Student: What is the starting design, and how does it sit on its target?

Tutor: It is a 92-residue minibinder against YbaZ, a DNA base-flipping protein from Pseudomonadales. Every structure and outcome here is computed, with no experimental confirmation.

Target sequence: MTDQSTLLPPGADAEARRAAVYLVMAQIPEGKVVSYGELAAMAGLGRAARWVGRLMSQLPDDTRLPWHRVIAAGGRLSLPAGSAAGHEQRMRLRAEGLTIINDRVDVRRHGWQSFGHNE

Starting binder: QYSEEELRRLRRKLETAEEIMEELQRYIRRVFRNALRRFRRRRRRASRRGRRRLRRRRRAVLRFYDYLMNFLNNFSRRIDRLRRELRRAERQ

Structure prediction before any mutation:
Amino acid sequence: MTDQSTLLPPGADAEARRAAVYLVMAQIPEGKVVSYGELAAMAGLGRAARWVGRLMSQLPDDTRLPWHRVIAAGGRLSLPAGSAAGHEQRMRLRAEGLTIINDRVDVRRHGWQSFGHNE
Amino acid sequence: QYSEEELRRLRRKLETAEEIMEELQRYIRRVFRNALRRFRRRRRRASRRGRRRLRRRRRAVLRFYDYLMNFLNNFSRRIDRLRRELRRAERQ
């Protein structure tokens, strides 16, 4: 069993940390979400939610990584609904079966838990 | 049995996963190559004490690359499962 919560090796630079975040993000299943803080922890970065948020803004425009599945704590969609990115995020999440109420999704129902799961 | 709609969904799911895998592979190869290039440049100008520090750094980079490859292997297994599921579904 692979321990996804293991911290990155000492000396990992910014590029290495970015790669780890991308790899965990790629594994978020359709219909599931994680917070920025959860993504950071799963990638081995400890408490780095703000850094992960900054990283998300650096993704290429044509990325196929499921960035729309990464949200703020408590299920909050912090990207404004009137922004292009916020609109796109909401459309993709709805297409995956999530209901959005007051800029939130139900993380009890849609939060991702990755330990030991068969796919 | 799979409906025509379910088969379409499965094909798109596999296509998306393969595209993500390709994107990740390209990115990881670039990160690793750049890290090794930076290491080689620093080593050429380093003192004895500096070279010892760089050897430790190189080992950390290699351990990190192994860590990333484990993630990729897990993702690759998911793609293989999707391929097998699609092949079964199409034989119906």
């Amino acid at each position: 069993m692979t321990d996804q919560s293991t911290l990155l090796p000492p000396g990992a630079d910014a590029e290495a940390r970015r790669a780890a975040v991308y790899l965990v993000m790629a594994q978020i299943p359709e219909g599931k979400v994680v917070s920025y803080g959860e993504l950071a922890a799963m990638a081995g970065l400890g408490r780095a939610a703000r850094w992960v948020g900054r990283l998300m803004s650096q993704l290429p425009d044509d990325t196929r990584l499921p960035w729309h599945r990464v949200i703020a704590a408590g299920g909050r969609l912090s990207l404004p609904a009137g922004s292009a990115a916020g609109h796109e995020q909401r459309m993709r999440l709805r297409a995956e079966g999530l209901t959005i109420i007051n800029d939130r999704v139900d993380v009890r129902r849609h939060g991702w838990q990755s330990f030991g799961h068969n796919e | 049995q799979y409906s025509e709609e379910e088969l379409r969904r499965l094909r798109r799911k596999l296509e998306t996963a393969e595209e993500i895998m390709e994107e990740l592979q390209r990115y990881i190869r670039r990160v690793f190559r750049n890290a090794l290039r930076r290491f080689r440049r620093r080593r050429r100008r380093a003192s004895r004490r500096g070279r010892r520090r760089l050897r430790r750094r190189r080992r950390a980079v290699l351990r990190f690359y192994d860590y990333l490859m484990n993630f990729l292997n897990n993702f690759s297994r998911r793609i293989d499962r999707l391929r097998r599921e699609l092949r079964r579904a199409e034989r119906q």

Two binder helices lie against the target. On the first, E19 and I20 meet target R64, L24 rests on target Y22, L23 and L65, and Y27 and V31 reach target E15. On the second, L68, F71 and L72 gather around target L23, while F75 and R78 reach target A26.

Student: Are the binder mutations I20->D and R81->H predicted to make it engage the target more strongly?

Tutor: No, far less strongly, and no reliable pose emerges. I20 lies against target R64, while R81 has no steady partner. Aspartate might seem to suit an arginine, but it probably sacrifices nonpolar contact with that long side chain. The starting design remains the running best.

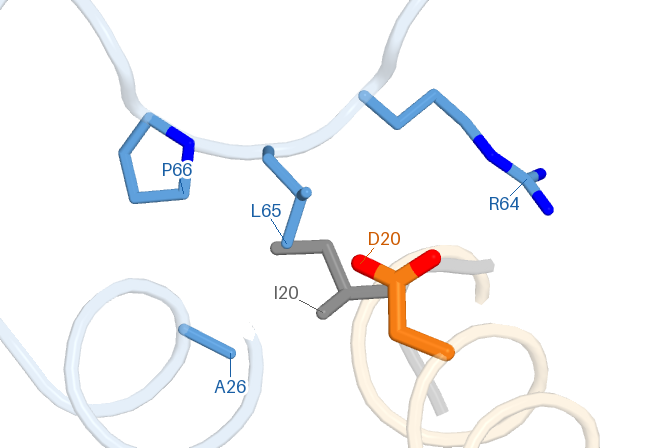
I20->D near target A26, R64, L65 and P66, with the old side chain gray, the new one orange and target residues blue. Throughout, dashed lines are the polar contacts of just the one model drawn; the text counts only contacts that most of the models share.

Student: Would Y67->V with R81->E be a predicted step backward?

Tutor: No, more like standing still, so neither is kept. Valine loses the tyrosine's contact with target L8, and position 81 stays unengaged. The pose shifts and Y27 loses its hydrogen bond to target E15, so those contacts seem dispensable here.

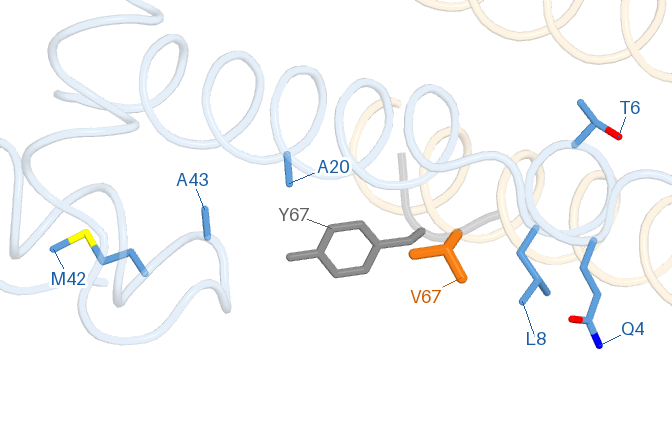
Y67->V with target L8, M42 and A43.

Student: Is the R63->E, F75->K variant expected to bind weaker than the running best, or stronger?

Tutor: Weaker, most likely, with no dependable pose. R63 has no steady contact, whereas F75 covers target A26. Putting a charge against that small nonpolar residue is the likelier problem, though the mutations are not separated.

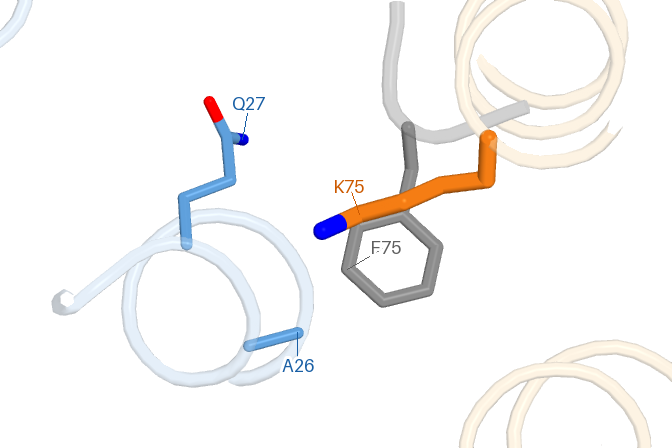
F75->K beside target A26 and Q27.

Student: Evaluate I20->V with R57->K: is the prediction better, worse or equivalent?

Tutor: Equivalent, and the running best stands. Valine keeps the contact with target R64 and adds A26, which F75 lets go. Position 57 stays unengaged. Position 20 apparently tolerates a smaller side chain that remains nonpolar.

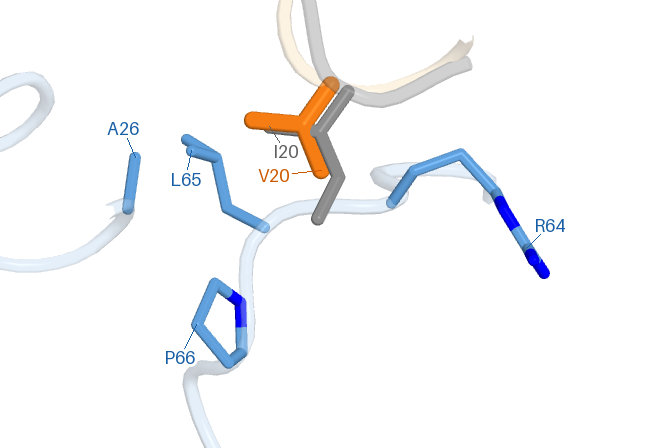
I20->V among target A26, R64, L65 and P66.

Student: Briefly, how does the E19->I, R78->Q variant fare in the predictions?

Tutor: It fares better and becomes the running best. I19 lies against target R64 without glutamate's salt bridge. Q78 rests on target Q27, replacing arginine's hydrogen bonds to the backbone there. L68 gains target A20 and F75 gains Q27, while E23 leaves T63 and R64. Closer packing may outweigh the lost polar bonds, but neither mutation can take sole credit.

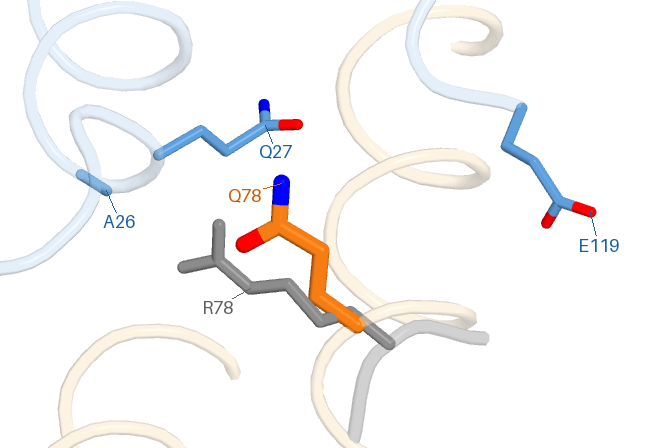
R78->Q with target A26, Q27 and E119.

Student: What is the predicted net effect on binding of L24->D, I28->V and R57->Q?

Tutor: A large net loss, without a credible pose. In the running best, L24 sits on target Y22 and L23, I28 also meets L23, and R57 only grazes P10. Burying aspartate on that greasy patch is probably costly, and the shorter valine may add to it.

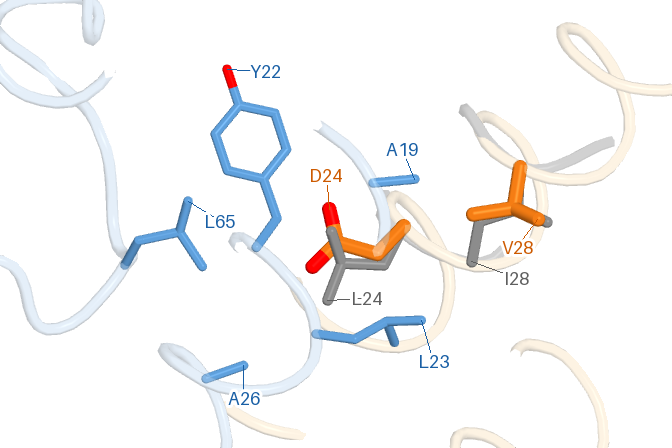
L24->D and I28->V laid onto the earlier pose, near target Y22 and L23.

Student: Are T16->S and L72->H expected to strengthen engagement?

Tutor: No, they are predicted to weaken it. Serine loses threonine's faint touch on target R64, and histidine only brushes target L23, where leucine sits snugly. A polar ring is plausibly a poor cover for that leucine.

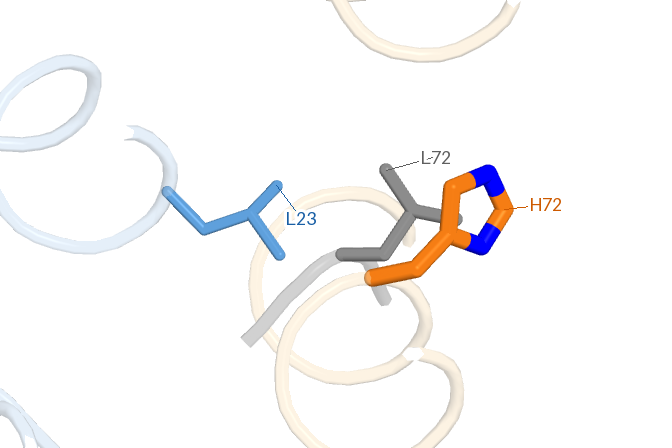
L72->H beside target L23.

Student: Would I19->Q with L68->I be a step backward?

Tutor: Yes, predicted binding worsens. Q19 adds a hydrogen bond to target R64, and E23 regains T63 and R64 as the pose shifts. But I68 keeps only target L23, losing A19 and A20, and F71 leaves V24. Isoleucine branches nearer the backbone and may fit less well; the added hydrogen bonds evidently do not compensate.

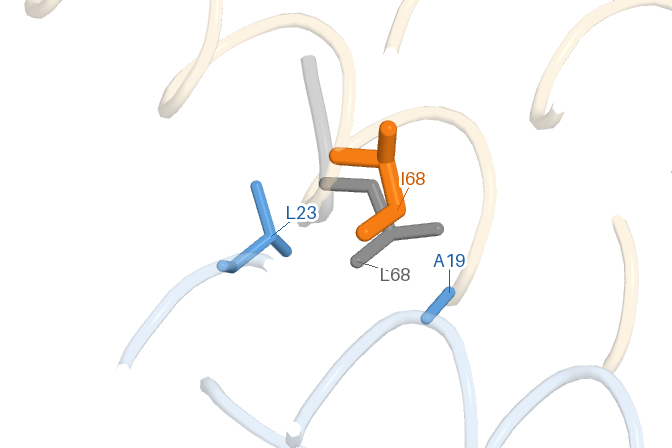
L68->I near target A19 and L23, with the old binder laid onto the new pose.

Student: Should we expect the V31->E, R57->M variant to bind weaker or stronger?

Tutor: Much weaker, most likely, and its placement is uncertain. V31 rests against target E15, so glutamate would bring like charges together. That seems a likelier cause than replacing R57, which only skims target P10.

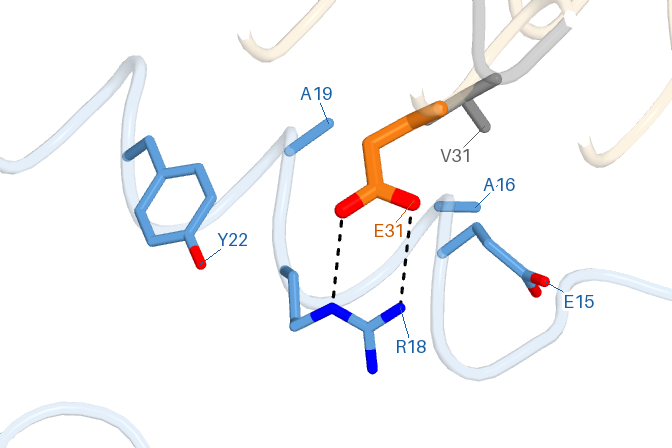
V31->E near target E15, A16, R18 and A19.

Student: Evaluate L24->I, Y27->W and R57->Q: better, worse or equivalent?

Tutor: A far worse binder in the prediction, with no settled pose. Y27 lies across target A19 and Y22 and hydrogen-bonds to E15. Tryptophan may be too bulky there, and isoleucine may disturb the fit of position 24 on target Y22 and L23. The causes cannot be untangled.

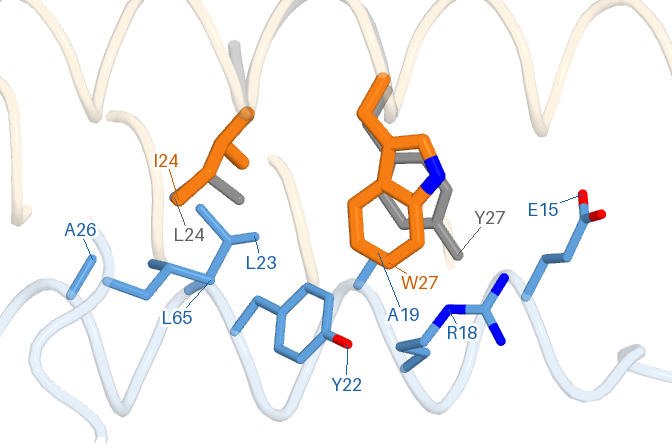
Y27->W and L24->I around target E15, A19, Y22 and L23.

Student: How does the variant with Y27->F, R42->A and F64->H compare with the running best?

Tutor: It is predicted to fare worse. F27 stays on target A19 and Y22 and adds R18, but lacks the hydroxyl that bonds to E15. H64 keeps target A16 and adds L8, while position 42 stays unengaged. The lost bond or histidine's polarity could matter, but with other contacts gained, the explanation is unclear.

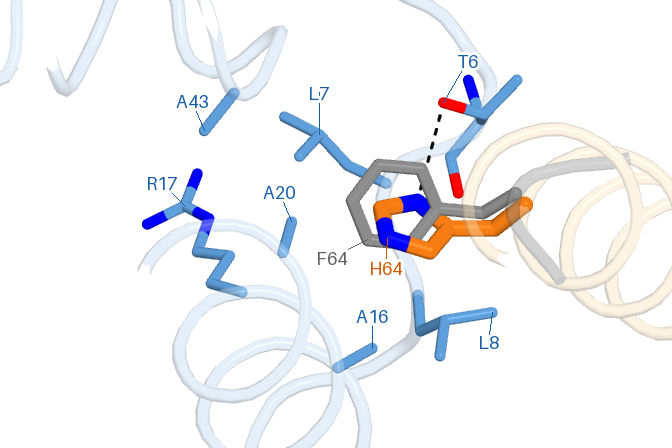
F64->H near target L7, L8, A16 and A20.

Student: What net effect is expected from Y27->V with F75->A?

Tutor: A large net loss in predicted binding, and no trustworthy pose. Both mutations remove rings, one from target A19 and Y22, the other from A26 and Q27. The short replacements probably cannot reach those surfaces.

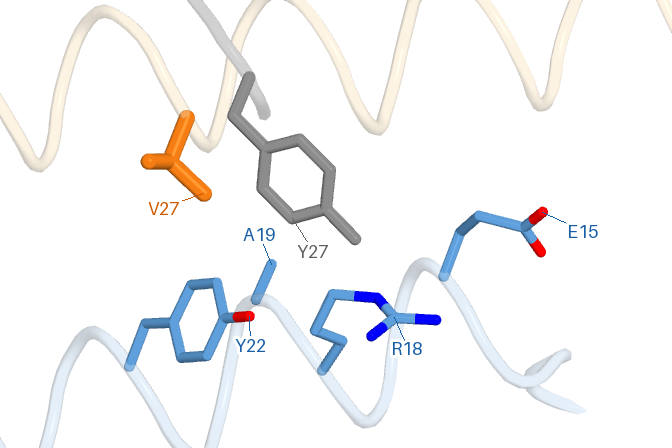
Y27->V with target E15, R18, A19 and Y22.

Student: Do the predictions show stronger engagement with I20->E, Y27->I and R57->M?

Tutor: No, far weaker, and the binder has no clear placement. In the running best, I20 contacts target R64 and L65, and glutamate echoes the earlier aspartate by putting charge there. Isoleucine may also fit poorly where Y27 spans target A19 and Y22.

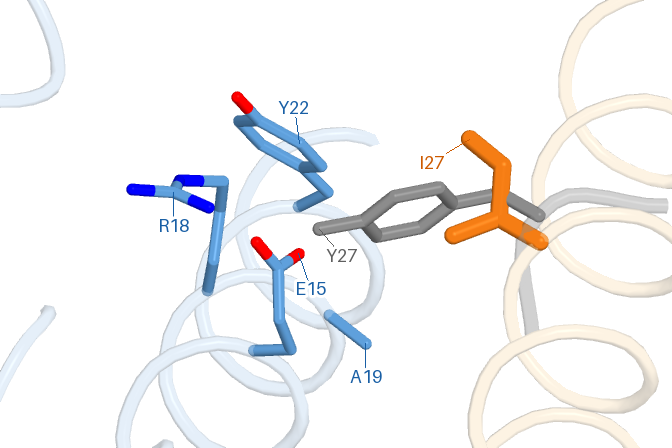
Y27->I laid onto the earlier pose, beside target E15, R18, A19 and Y22.

Student: Would Y67->R with F75->L set the binder back?

Tutor: Yes, predicted binding worsens sharply. In the running best, Y67 hydrogen-bonds to the backbone of target M42 and lies on A43 and G44; arginine merely grazes Q4. L75 loses the hold on target A26 and Q27, and L68 leaves A19. The second helix seems to lose support at several points.

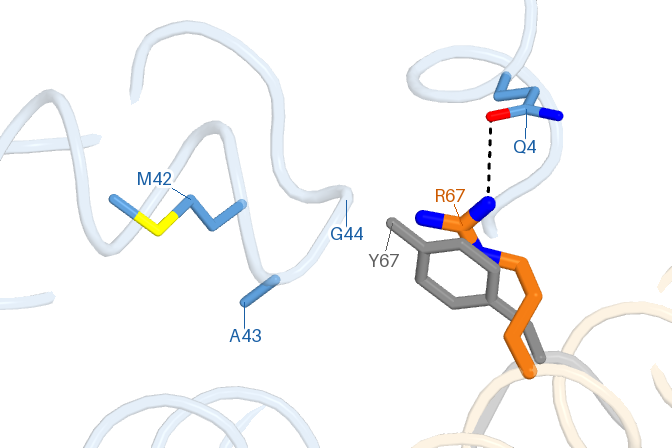
Y67->R with target Q4, M42, A43 and G44.

Student: Is L24->F with R57->M expected to bind weaker or stronger?

Tutor: Much weaker, most likely, with no convincing pose. Phenylalanine is nonpolar, but may be too large for leucine's place on target Y22 and L23. Methionine at 57 never appears alone, so its share is unknown.

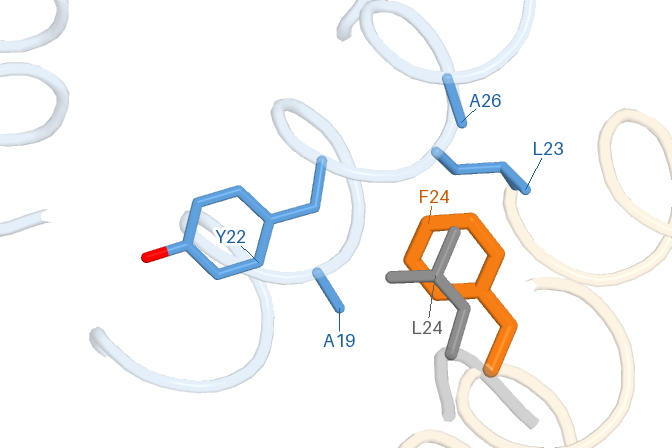
L24->F against target A19, Y22, L23 and A26.

Student: Evaluate I19->D, Y67->Q and F71->W against the running best.

Tutor: A worse binder, by prediction. D19 loses target R64, and Q67 gives up the bond to M42, only brushing A43 and G44. W71 keeps target L23, V24 and A43 and spreads onto A20, M42 and F115, but loses a backbone hydrogen bond with Q27. Its broader footprint apparently does not make up for the losses.

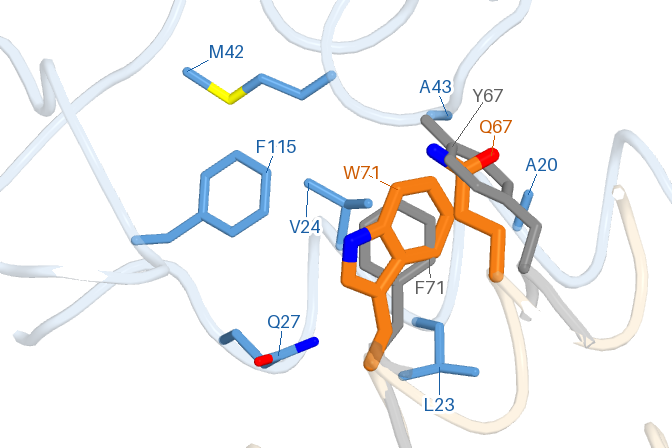
F71->W and Y67->Q near target L23, V24, M42 and A43.

Student: How does the L24->F, L68->I, F71->Y variant fare?

Tutor: Far worse in the prediction, with its pose unresolved. All three positions contact target L23 in the running best, so reshaping them together may spoil the fit. L24->F and L68->I each appear in earlier losses, leaving the tyrosine's effect unknown.

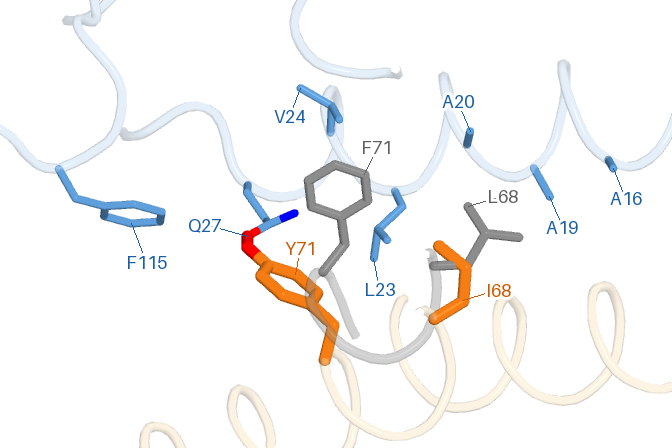
F71->Y and L68->I around target A19, A20, L23 and V24.

Student: What is the computed net effect of A35->L with F71->N?

Tutor: A large net gain in predicted binding, making this the running best. N71 gives up target V24 and A43 but keeps L23 and hydrogen-bonds to Q27, as does Q78. A small amide may suit this boundary between nonpolar and polar surface. F32 gains target A16, although I28 leaves L23 and L68 leaves A19. L35, like the alanine, has no steady contact, but an indirect contribution cannot be excluded.

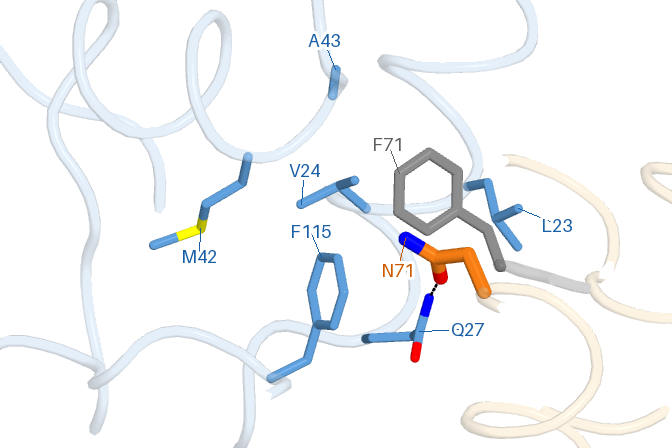
F71->N with target L23, V24, Q27 and A43.

Student: Are Y27->L, S47->G and R57->E predicted to give stronger engagement?

Tutor: Yes, stronger, and all three are kept. L27 trades a hydrogen bond to the backbone of target E15 for packing on that residue, retaining A19 and Y22. Leucine may offer a reach that valine lacks, without tryptophan's bulk. E57 settles on target P10, where arginine only skims P9, and G47, in the loop, stays unengaged. T16, I20 and R30 gain contacts while F32, F64 and Q78 lose some, so the credit is hard to assign.

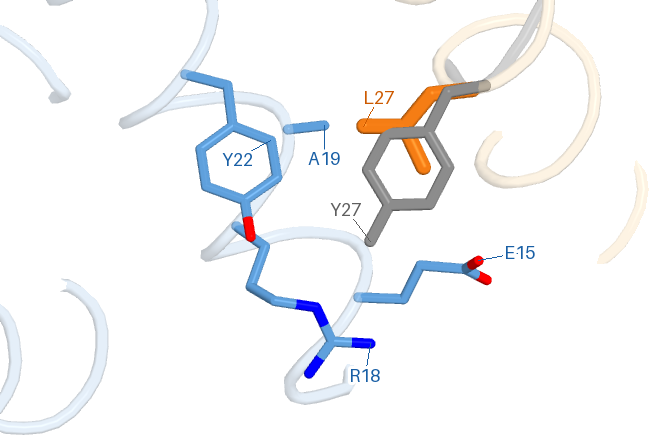
Y27->L beside target E15, R18, A19 and Y22.

Student: Which design is best overall?

Tutor: This last variant, which carries E19->I, Y27->L, A35->L, S47->G, R57->E, F71->N and R78->Q. It is predicted to bind far better than the start, and its modelled interface is confident. L35 now lies on target P9, G11 and A12.

Final binder: QYSEEELRRLRRKLETAEIIMEELQRLIRRVFRNLLRRFRRRRRRAGRRGRRRLRRERRAVLRFYDYLMNNLNNFSRQIDRLRRELRRAERQ

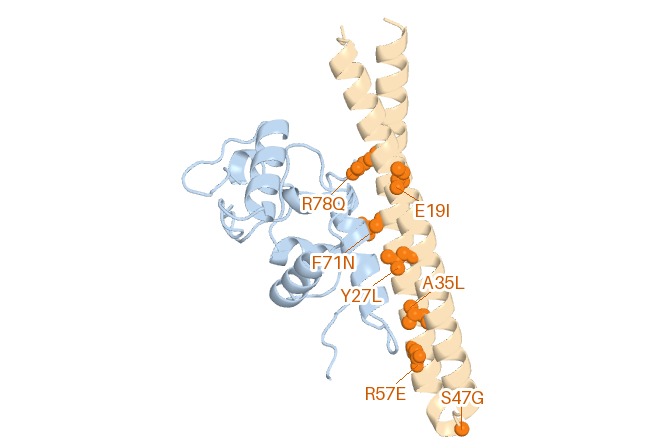
The whole final complex, with the target pale blue, the binder pale orange and side chains that differ from the start as orange spheres.

Student: What does this target want from a binder?

Tutor: The predictions favor a closely fitted nonpolar cover over target A19, A20, Y22 and L23, supplied by binder leucines at 24, 27, 68 and 72, with I28. They favor nonpolar side chains at 19 and 20 against target R64, and valine at 31 beside target E15. Aromatic rings stay at 64, 67 and 75, while amides at 71 and 78 meet target Q27. Salt bridges lie around the rim, from binder R9 and K13 to target E30, R30 to E15, R38 to D13 and R81 to E119.

The predictions disfavor variants with acids at binder positions 19, 20, 24 or 31, extra bulk at 24 or 27, isoleucine at 68, or replacements for F75. Because the mutations come in groups, each of these preferences is an inference.